# Nanobody designs against a RelE/StbE family toxin

The target was a bacterial addiction module toxin of the RelE/StbE family.

Target sequence: MVRINWTDQAVYDLKEIADFISKDSVKYARFQVKRLKTRTDILKTNPFSGQNTDFFNDKTIRQLTEGSYIIIYKIINESRIDILTVHHTARNLNKRNLGL

Starting nanobody, numbered sequentially along the chain: QVQLQESGGGLVQAGGSLRLSCAASEHIGNLLAAGWFRQAPGKEREFVAAILVGADTTYYADSVKGRFTISRDNAKRTQYLQMSSLKPEDTAVYYCAALAGTGRLSSSTSYDYWGQGTQVTVSS

Computed backbone of the complex, before any changes:
């Protein structure tokens, strides 16, 4: 079974997401953070279940989608996965990432 | 507002070494990767190296592989480019960059934050 490690950046990102949502609903903020964490549980048994991101042709960097959020992770080895960052899809639209 | 600041550029003889540094003024949300690009006069900005912030995984352009090493001290919000075995064709303005969110690591259009650049000149 593979261990999920949440990097410092990913923890920071969850806090930022929670703070943003809490402006409108603390209850929903807690719920969303829990859903994001739970979404990664599939990786413990199915580490390659996320989509390949084509990051410099590295098959070990993958992403999961949960609602309007993207969870980017890396398969470090046969026993470890690191959650690298979590971000809202609207962040990409705001920075015009799609202009590629 | 995030500011990236390069330092460590200068004049060096062929075969020599330089170490570039780039510090961020504050934490960058959703930071996936730190990168270095370079631009020689009359040429397009080209990818040099990138590091995944959380995983210490590094990527290099073929032209610098084996000679350059990217690293990052996350506590200092500082990335480094150790350049060794420098050649005249390495002469360029070097830019540090930060990728927040997703994108291709080797594409300059994927990076959200840029430094002002530091000149590296390699004399023969």
């Amino acid at each position: 079974m593979v261990r999920i490690n949440w990097t410092d950046q990913a923890v920071y990102d969850l806090k930022e997401i929670a703070d943003f949502i809490s402006k409108d609903s603390v209850k929903y903020a807690r719920f969303q953070v829990k859903r994001l964490k739970t979404r990664t549980d599939i990786l413990k048994t199915n580490p390659f279940s996320g989509q390949n991101t084509d990051f410099f042709n590295d098959k070990t960097i993958r992403q999961l989608t949960e609602g309007s959020y993207i969870i980017i992770y890396k398969i470090i080895n046969e026993s470890r996965i690191d959650i690298l960052t979590v971000h809202h899809t609207a962040r990409n639209l705001n920075k015009r990432n799609l202009g590629l | 507002q995030v500011q990236l600041q390069e330092s460590g550029g200068g004049l060096v003889q062929a075969g020599g070494s330089l170490r570039l540094s780039c510090a961020a003024s504050e934490h960058i949300g959703n930071l996936l990767a730190a990168g270095w690009f370079r631009q020689a006069p009359g040429k397009e900005r080209e990818f040099v190296a990138a590091i995944l912030v959380g995983a210490d995984t590094t990527y290099y352009a073929d032209s610098v592989k084996g000679r350059f090493t990217i690293s990052r001290d996350n506590a200092k919000r500082t990335q480094y480019l150790q350049m060794s075995s420098l050649k005249p064709e390495d002469t360029a303005v070097y830019y540090c960059a930060a990728l927040a969110g997703t994108g291709r690591l080797s594409s300059s259009t994927s990076y959200d934050y840029w430094g002002q650049g530091t000149q590296v000149t390699v004399s023969s």

All structures and binding changes here came from computational modelling of the interface, not from measurement.

## Asn30→Gly

With Asn30→Gly in CDR1, computed binding went up sharply. The asparagine had hydrogen-bonded to the target's Asp13, Arg91 and Val86 backbone, and leaned on His87 and Arg91. Glycine kept only the backbone bond to Asp13. Some framework and CDR2 contacts also went, but in CDR3, Ala100 settled against the target's Arg91 and Thr102 made a backbone bond to its Asn92. Removing the side chain may have let the loops seat more comfortably. This became the working design.

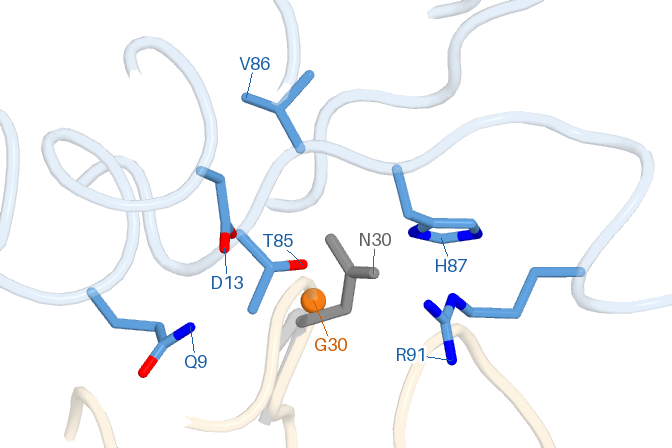
Asn30→Gly near the target's Asp13, His87 and Arg91, with the old side chain gray, the new one orange and target residues blue. These views use one predicted model apiece and draw its polar contacts as dashes; the text goes by what most predictions agree on, which may be fewer bonds.

## Thr102→Ser

Thr102→Ser in CDR3 ranked about level with the working design. Serine held the backbone bond to the target's Asn92, but gave up the packing on that residue and a backbone bond to Lys95. Threonine's methyl group apparently contributed little, and the change was not kept.

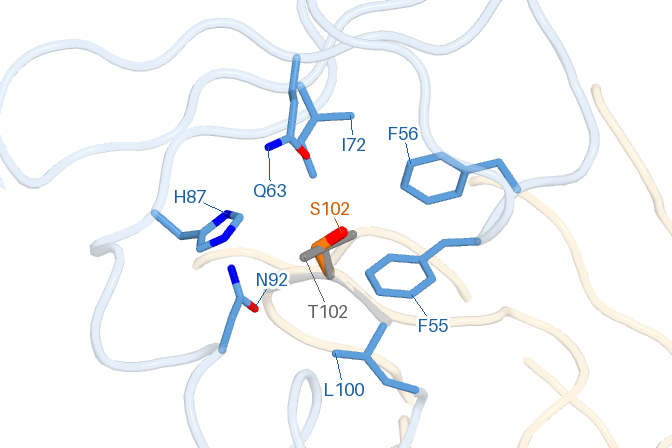
Thr102→Ser among the target's Phe55, Ile72, His87 and Asn92.

## Leu32→Val

The modelled interface deteriorated with Leu32→Val in CDR1. Leucine had reached the target's Phe56, Ile72 and Thr85, whereas valine met only Thr85. It was probably too short for this largely hydrophobic patch, and a new bond from the binder's Thr102 to the target's Asn92 did not compensate. Leucine stayed.

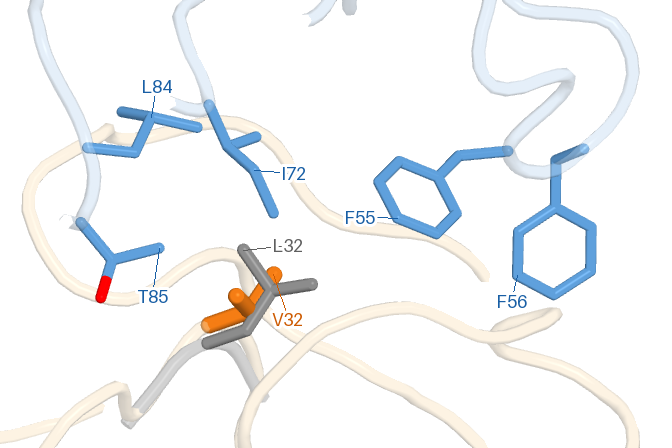
Leu32→Val beside the target's Phe56, Ile72 and Thr85.

## Gly101→Leu

Gly101→Leu in CDR3 was predicted to diminish binding greatly. Glycine had only grazed the target, and leucine made real contact with its His87, Arg91 and Lys95. But the flanking binder residues paid: Ala100 came off the target's Arg91, and Thr102 lost its backbone bond to Asn92. The added bulk seemed to disturb the loop's seating, so glycine was retained.

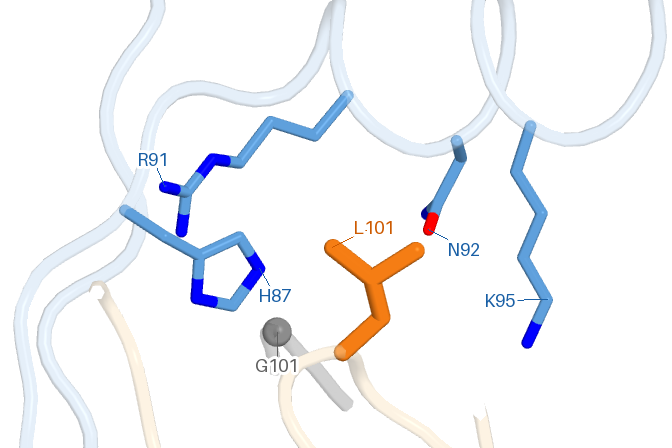
Gly101→Leu against the target's His87, Arg91, Asn92 and Lys95.

## Leu52→Asp + Gly101→Asp

Together, Leu52→Asp in CDR2 and Gly101→Asp in CDR3 ranked far worse. The model could not place this binder reliably, leaving no new contacts to read. Leu52 had rested on the target's Ile61, an unpromising neighbour for a charge, but the loss could not be assigned to either change. Both were dropped.

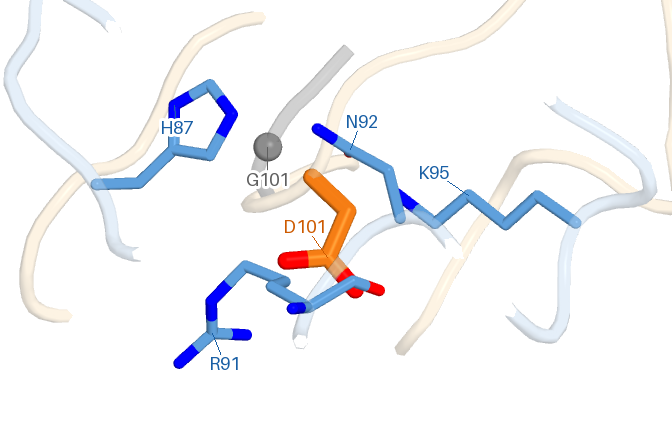
Gly101→Asp, laid onto the earlier design's pose, near the target's His87, Arg91, Asn92 and Lys95.

## Gly101→Ile

Computed binding went down with Gly101→Ile. Isoleucine found the target's Asn92 and Arg96, but as with leucine, the binder's Ala100 and Thr102 lost their holds on Arg91 and Asn92. Ala100 also lost its backbone bond to the target's Lys95. Glycine, which stayed, may have offered a tight fit or a backbone shape that larger residues could not match.

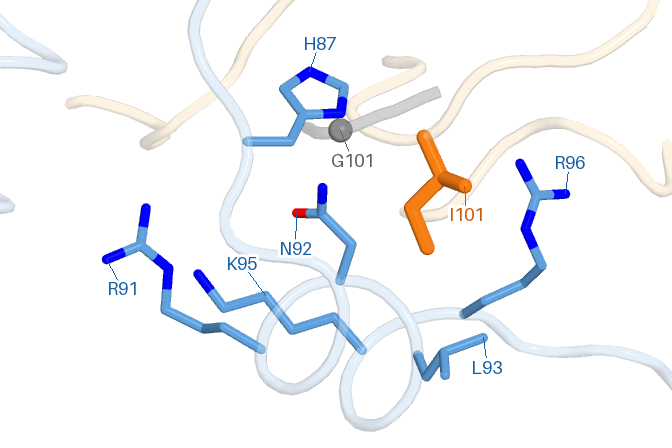
Gly101→Ile near the target's Asn92, Lys95 and Arg96.

## Ala100→Asp

Ala100→Asp in CDR3 ranked worse and was set aside. Aspartate kept the backbone bond to the target's Lys95 and traded alanine's packing on Arg91 for salt bridges to both residues. The contacts alone did not explain the decline, though exposed salt bridges often fail to repay the cost of stripping water from their charges.

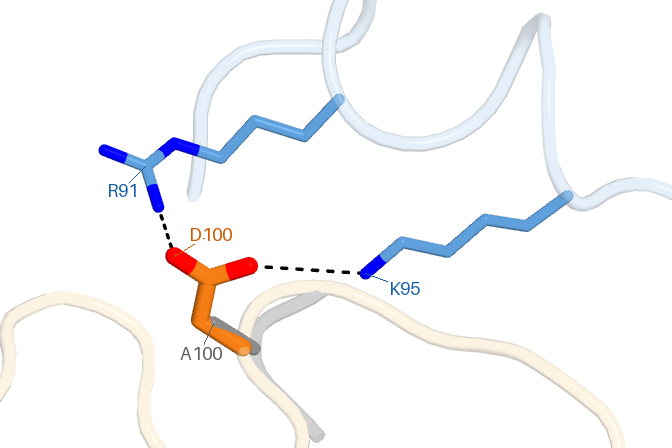
Ala100→Asp beside the target's Arg91 and Lys95.

## Leu105→Tyr

Leu105→Tyr in CDR3 was predicted to boost binding. Both side chains lay against the target's Phe56, but tyrosine's flat ring plausibly matched it better. Elsewhere, the binder's Leu52 reached the target's Leu84, Tyr59 met Phe56, and Thr102 added a hydrogen bond to Asn92. The working design now carried Gly30 and Tyr105.

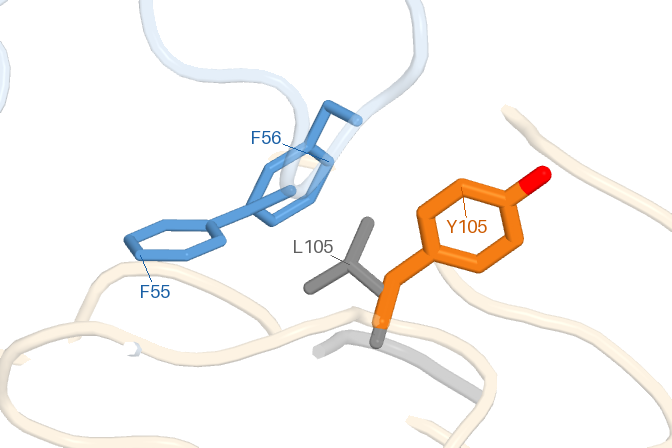
Leu105→Tyr beside the target's Phe55 and Phe56.

## Gly103→Ala

Adding a methyl group to CDR3 with Gly103→Ala sent computed binding down. Glycine had brushed the target's Phe55 and Phe56, while alanine made no lasting contact. The binder's Tyr59 gained a bond to the target's Asp58, but Ala100 and Thr102 both lost backbone bonds to its Lys95, suggesting an altered loop shape. Glycine remained.

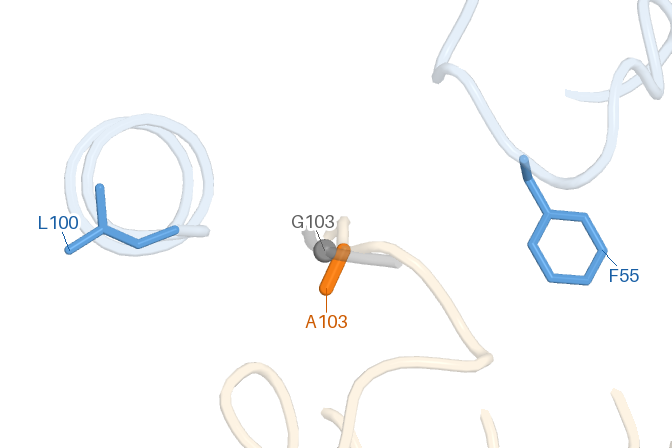
Gly103→Ala near the target's Phe55 and Leu100.

## Tyr105→Trp

Tyr105→Trp ranked below the working design. Tryptophan still lay on the target's Phe56 and even added a hydrogen bond to its backbone, so the contacts gave no clear reason. The larger ring may simply have fitted less well, and tyrosine stayed.

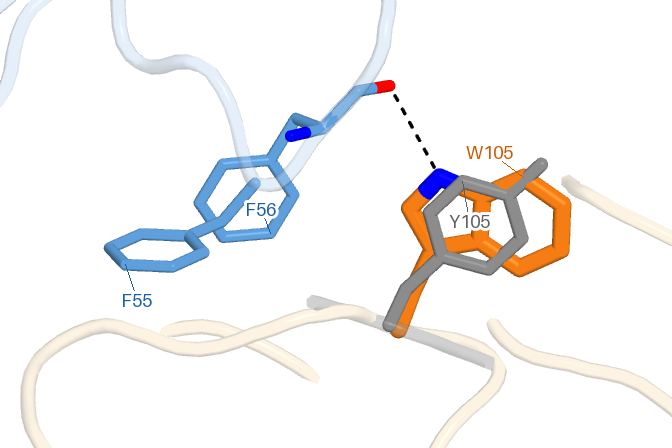
Tyr105→Trp beside the target's Phe55 and Phe56.

## Gly29→Lys + Gly101→Ala

The modelled interface deteriorated badly with Gly29→Lys in CDR1 and Gly101→Ala in CDR3. Lys29 preserved the backbone bond to the target's Arg91 and reached Glu16, while Ala101 only skimmed His87 and Asn92. Once more, the binder's Ala100 left Arg91 and Thr102 lost its bonds to Asn92. That echoed the other changes at 101, although lysine could have shared the blame. Neither was kept.

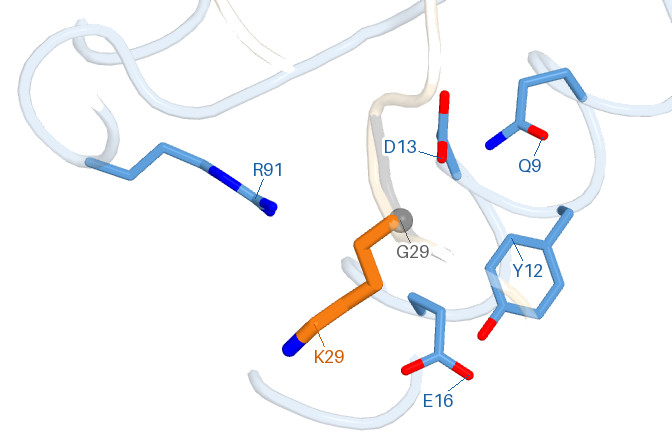
Gly29→Lys near the target's Asp13, Glu16 and Arg91.

## Leu31→Tyr + Gly54→Gln

Pairing Leu31→Tyr in CDR1 with Gly54→Gln in CDR2 was predicted to diminish binding severely. Leu31 had lightly touched the target's Gln9 and Thr85, and Gly54 its Thr7, Asp82 and Leu84. No trustworthy pose emerged for the variant. Either larger side chain might have crowded the target, but the cause remained unresolved and both were discarded.

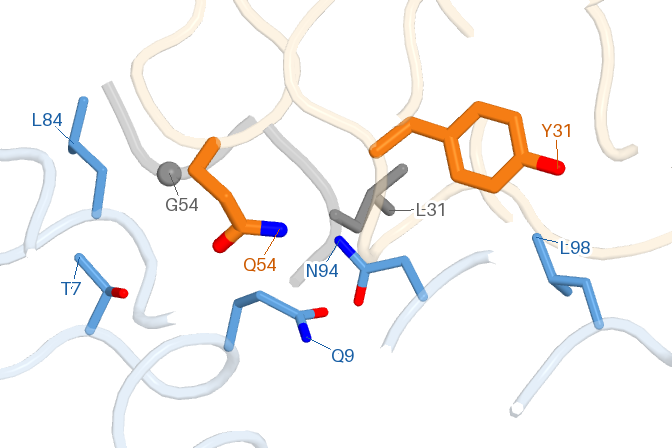
Leu31→Tyr and Gly54→Gln, shown with the target's Thr7, Gln9 and Leu84.

## Gly30→Arg + Ser110→Gly

Computed binding went far down with Gly30→Arg in CDR1 plus Ser110→Gly in CDR3. Arginine kept the backbone bond to the target's Asp13 and leaned on His87. The binder's positions 100, 102 and 110 all lost backbone bonds to the target's Lys95, and Ala100 left Arg91. Renewed bulk at 30, a looser CDR3, or both could have been responsible. The working design stood.

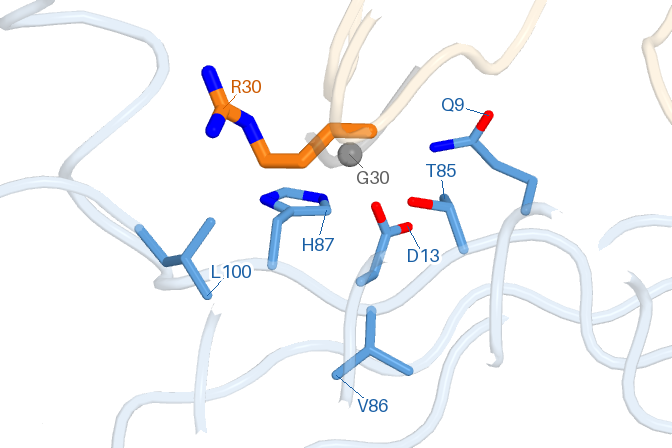
Gly30→Arg near the target's Asp13, Val86 and His87.

## Tyr59→Asp + Thr102→Met

The modelled interface improved with Tyr59→Asp in CDR2 and Thr102→Met in CDR3. Aspartate stayed against the target's Phe56, as tyrosine had. Methionine kept the Phe55 contact and the backbone bond to Asn92, and reached Thr53, while giving up Ile72, the Lys95 bond and a second Asn92 bond. The binder's Ala50 and Thr57 also closed onto Phe56, and Gly30 gained a backbone bond to the target's Thr85.

A smaller residue at 59 may have let CDR2 approach, or flexible methionine may have suited the nonpolar surface; the effects could not be separated. Both joined the working design.

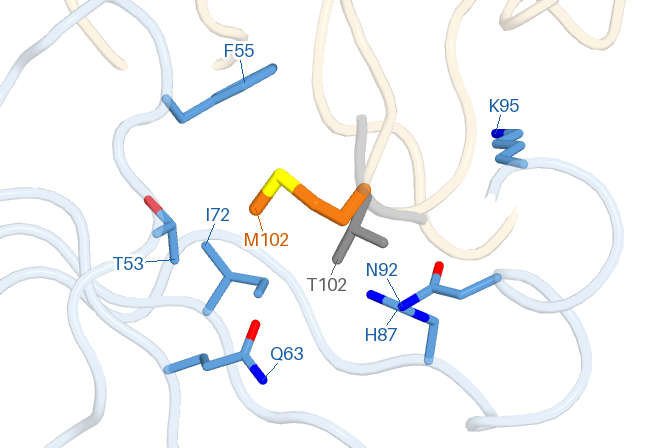
Thr102→Met among the target's Thr53, Phe55, Ile72 and Asn92.

## Tyr105→Glu

Tyr105→Glu ranked much worse. Tyrosine had by then covered both Phe55 and Phe56 of the target, whereas glutamate found no stable partner and the nanobody docked differently. Swapping a ring for a charge probably removed an anchor for the pose. Tyr105 was retained.

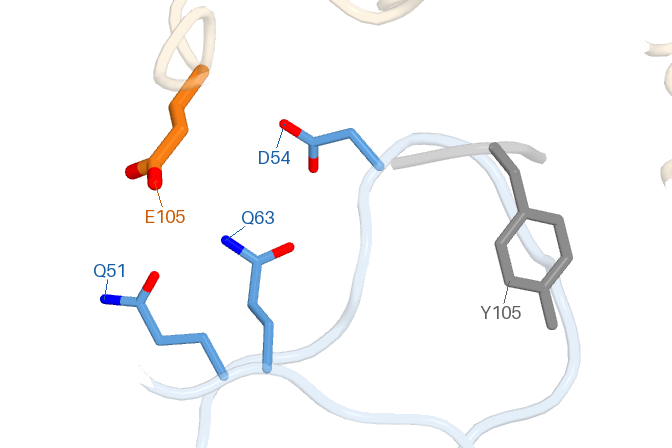
Tyr105→Glu, with the old binder laid onto the new pose, near the target's Gln51, Asp54 and Gln63.

## Thr58→Ser

Computed binding was essentially unchanged by Thr58→Ser in CDR2. Either residue made only glancing contact with the target's Phe56, consistent with a peripheral role. The binder's Gly29 lost its backbone bond to the target's Arg91 at no evident cost. Threonine stayed.

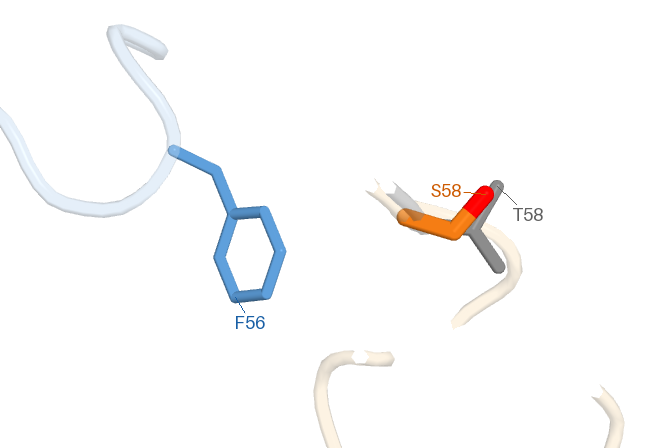
Thr58→Ser near the target's Phe56.

## Leu99→Ile

Leu99→Ile in CDR3 was predicted to diminish binding. Leucine had nestled against the target's Phe55 and Lys95, but isoleucine hardly reached either, and the bond from the binder's Gly29 to the target's Arg91 was lost. Branching nearer the backbone probably put the same bulk in a less useful place. Leucine was kept.

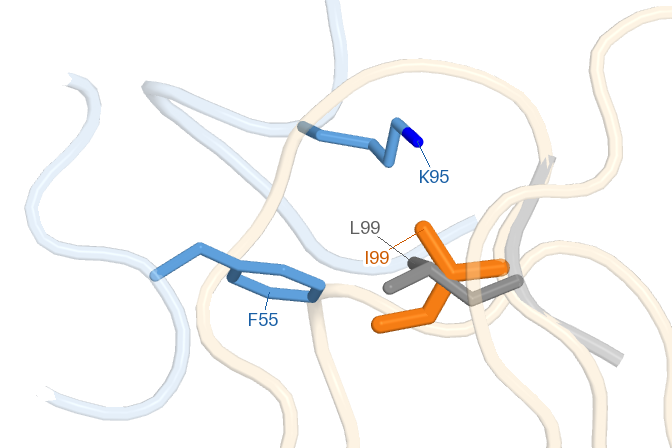
Leu99→Ile beside the target's Phe55 and Lys95.

## Asn30→Gly + Tyr59→Asp + Thr102→Met + Leu105→Tyr

The best design carried these four changes. It ranked far better than the start, and its interface was predicted with confidence.

Final sequence: QVQLQESGGGLVQAGGSLRLSCAASEHIGGLLAAGWFRQAPGKEREFVAAILVGADTTDYADSVKGRFTISRDNAKRTQYLQMSSLKPEDTAVYYCAALAGMGRYSSSTSYDYWGQGTQVTVSS

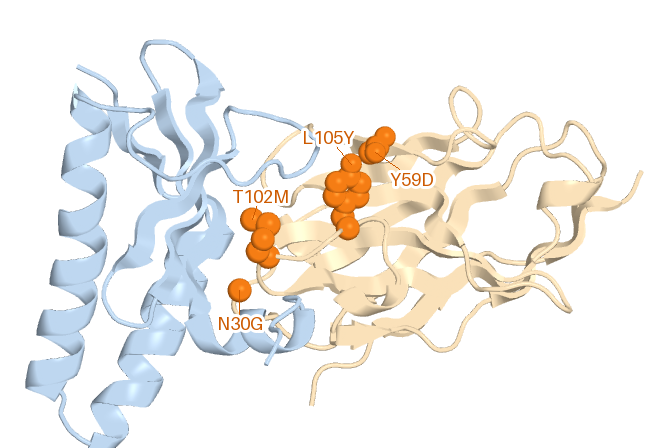
The final complex, with the target pale blue, the binder pale orange and side chains differing from the start as orange spheres.

## What this target wants

The predictions favored close, mostly nonpolar cover for the target's Phe55 and Phe56, supplied by binder residues including Leu32, Leu52, Leu99, Met102 and Tyr105. Shape mattered: leucine beat valine at 32 and isoleucine at 99, while tyrosine beat leucine, tryptophan and especially glutamate at 105. Asp59 and Met102 were favored as a pair.

The target's polar side was held largely by backbone hydrogen bonds, from binder residues 28 to 30 to its Gln9, Asp13, Thr85 and Arg91, and from 100, 102 and 110 to its Asn92 and Lys95. The binder's Asp112 added a salt bridge to Lys95. Here the predictions favored small residues: glycine at 30, 101 and 103, and alanine at 100. They argued against enlarging those glycines or adding an acid at 100, since direct contacts gained at these positions did not translate into better computed binding.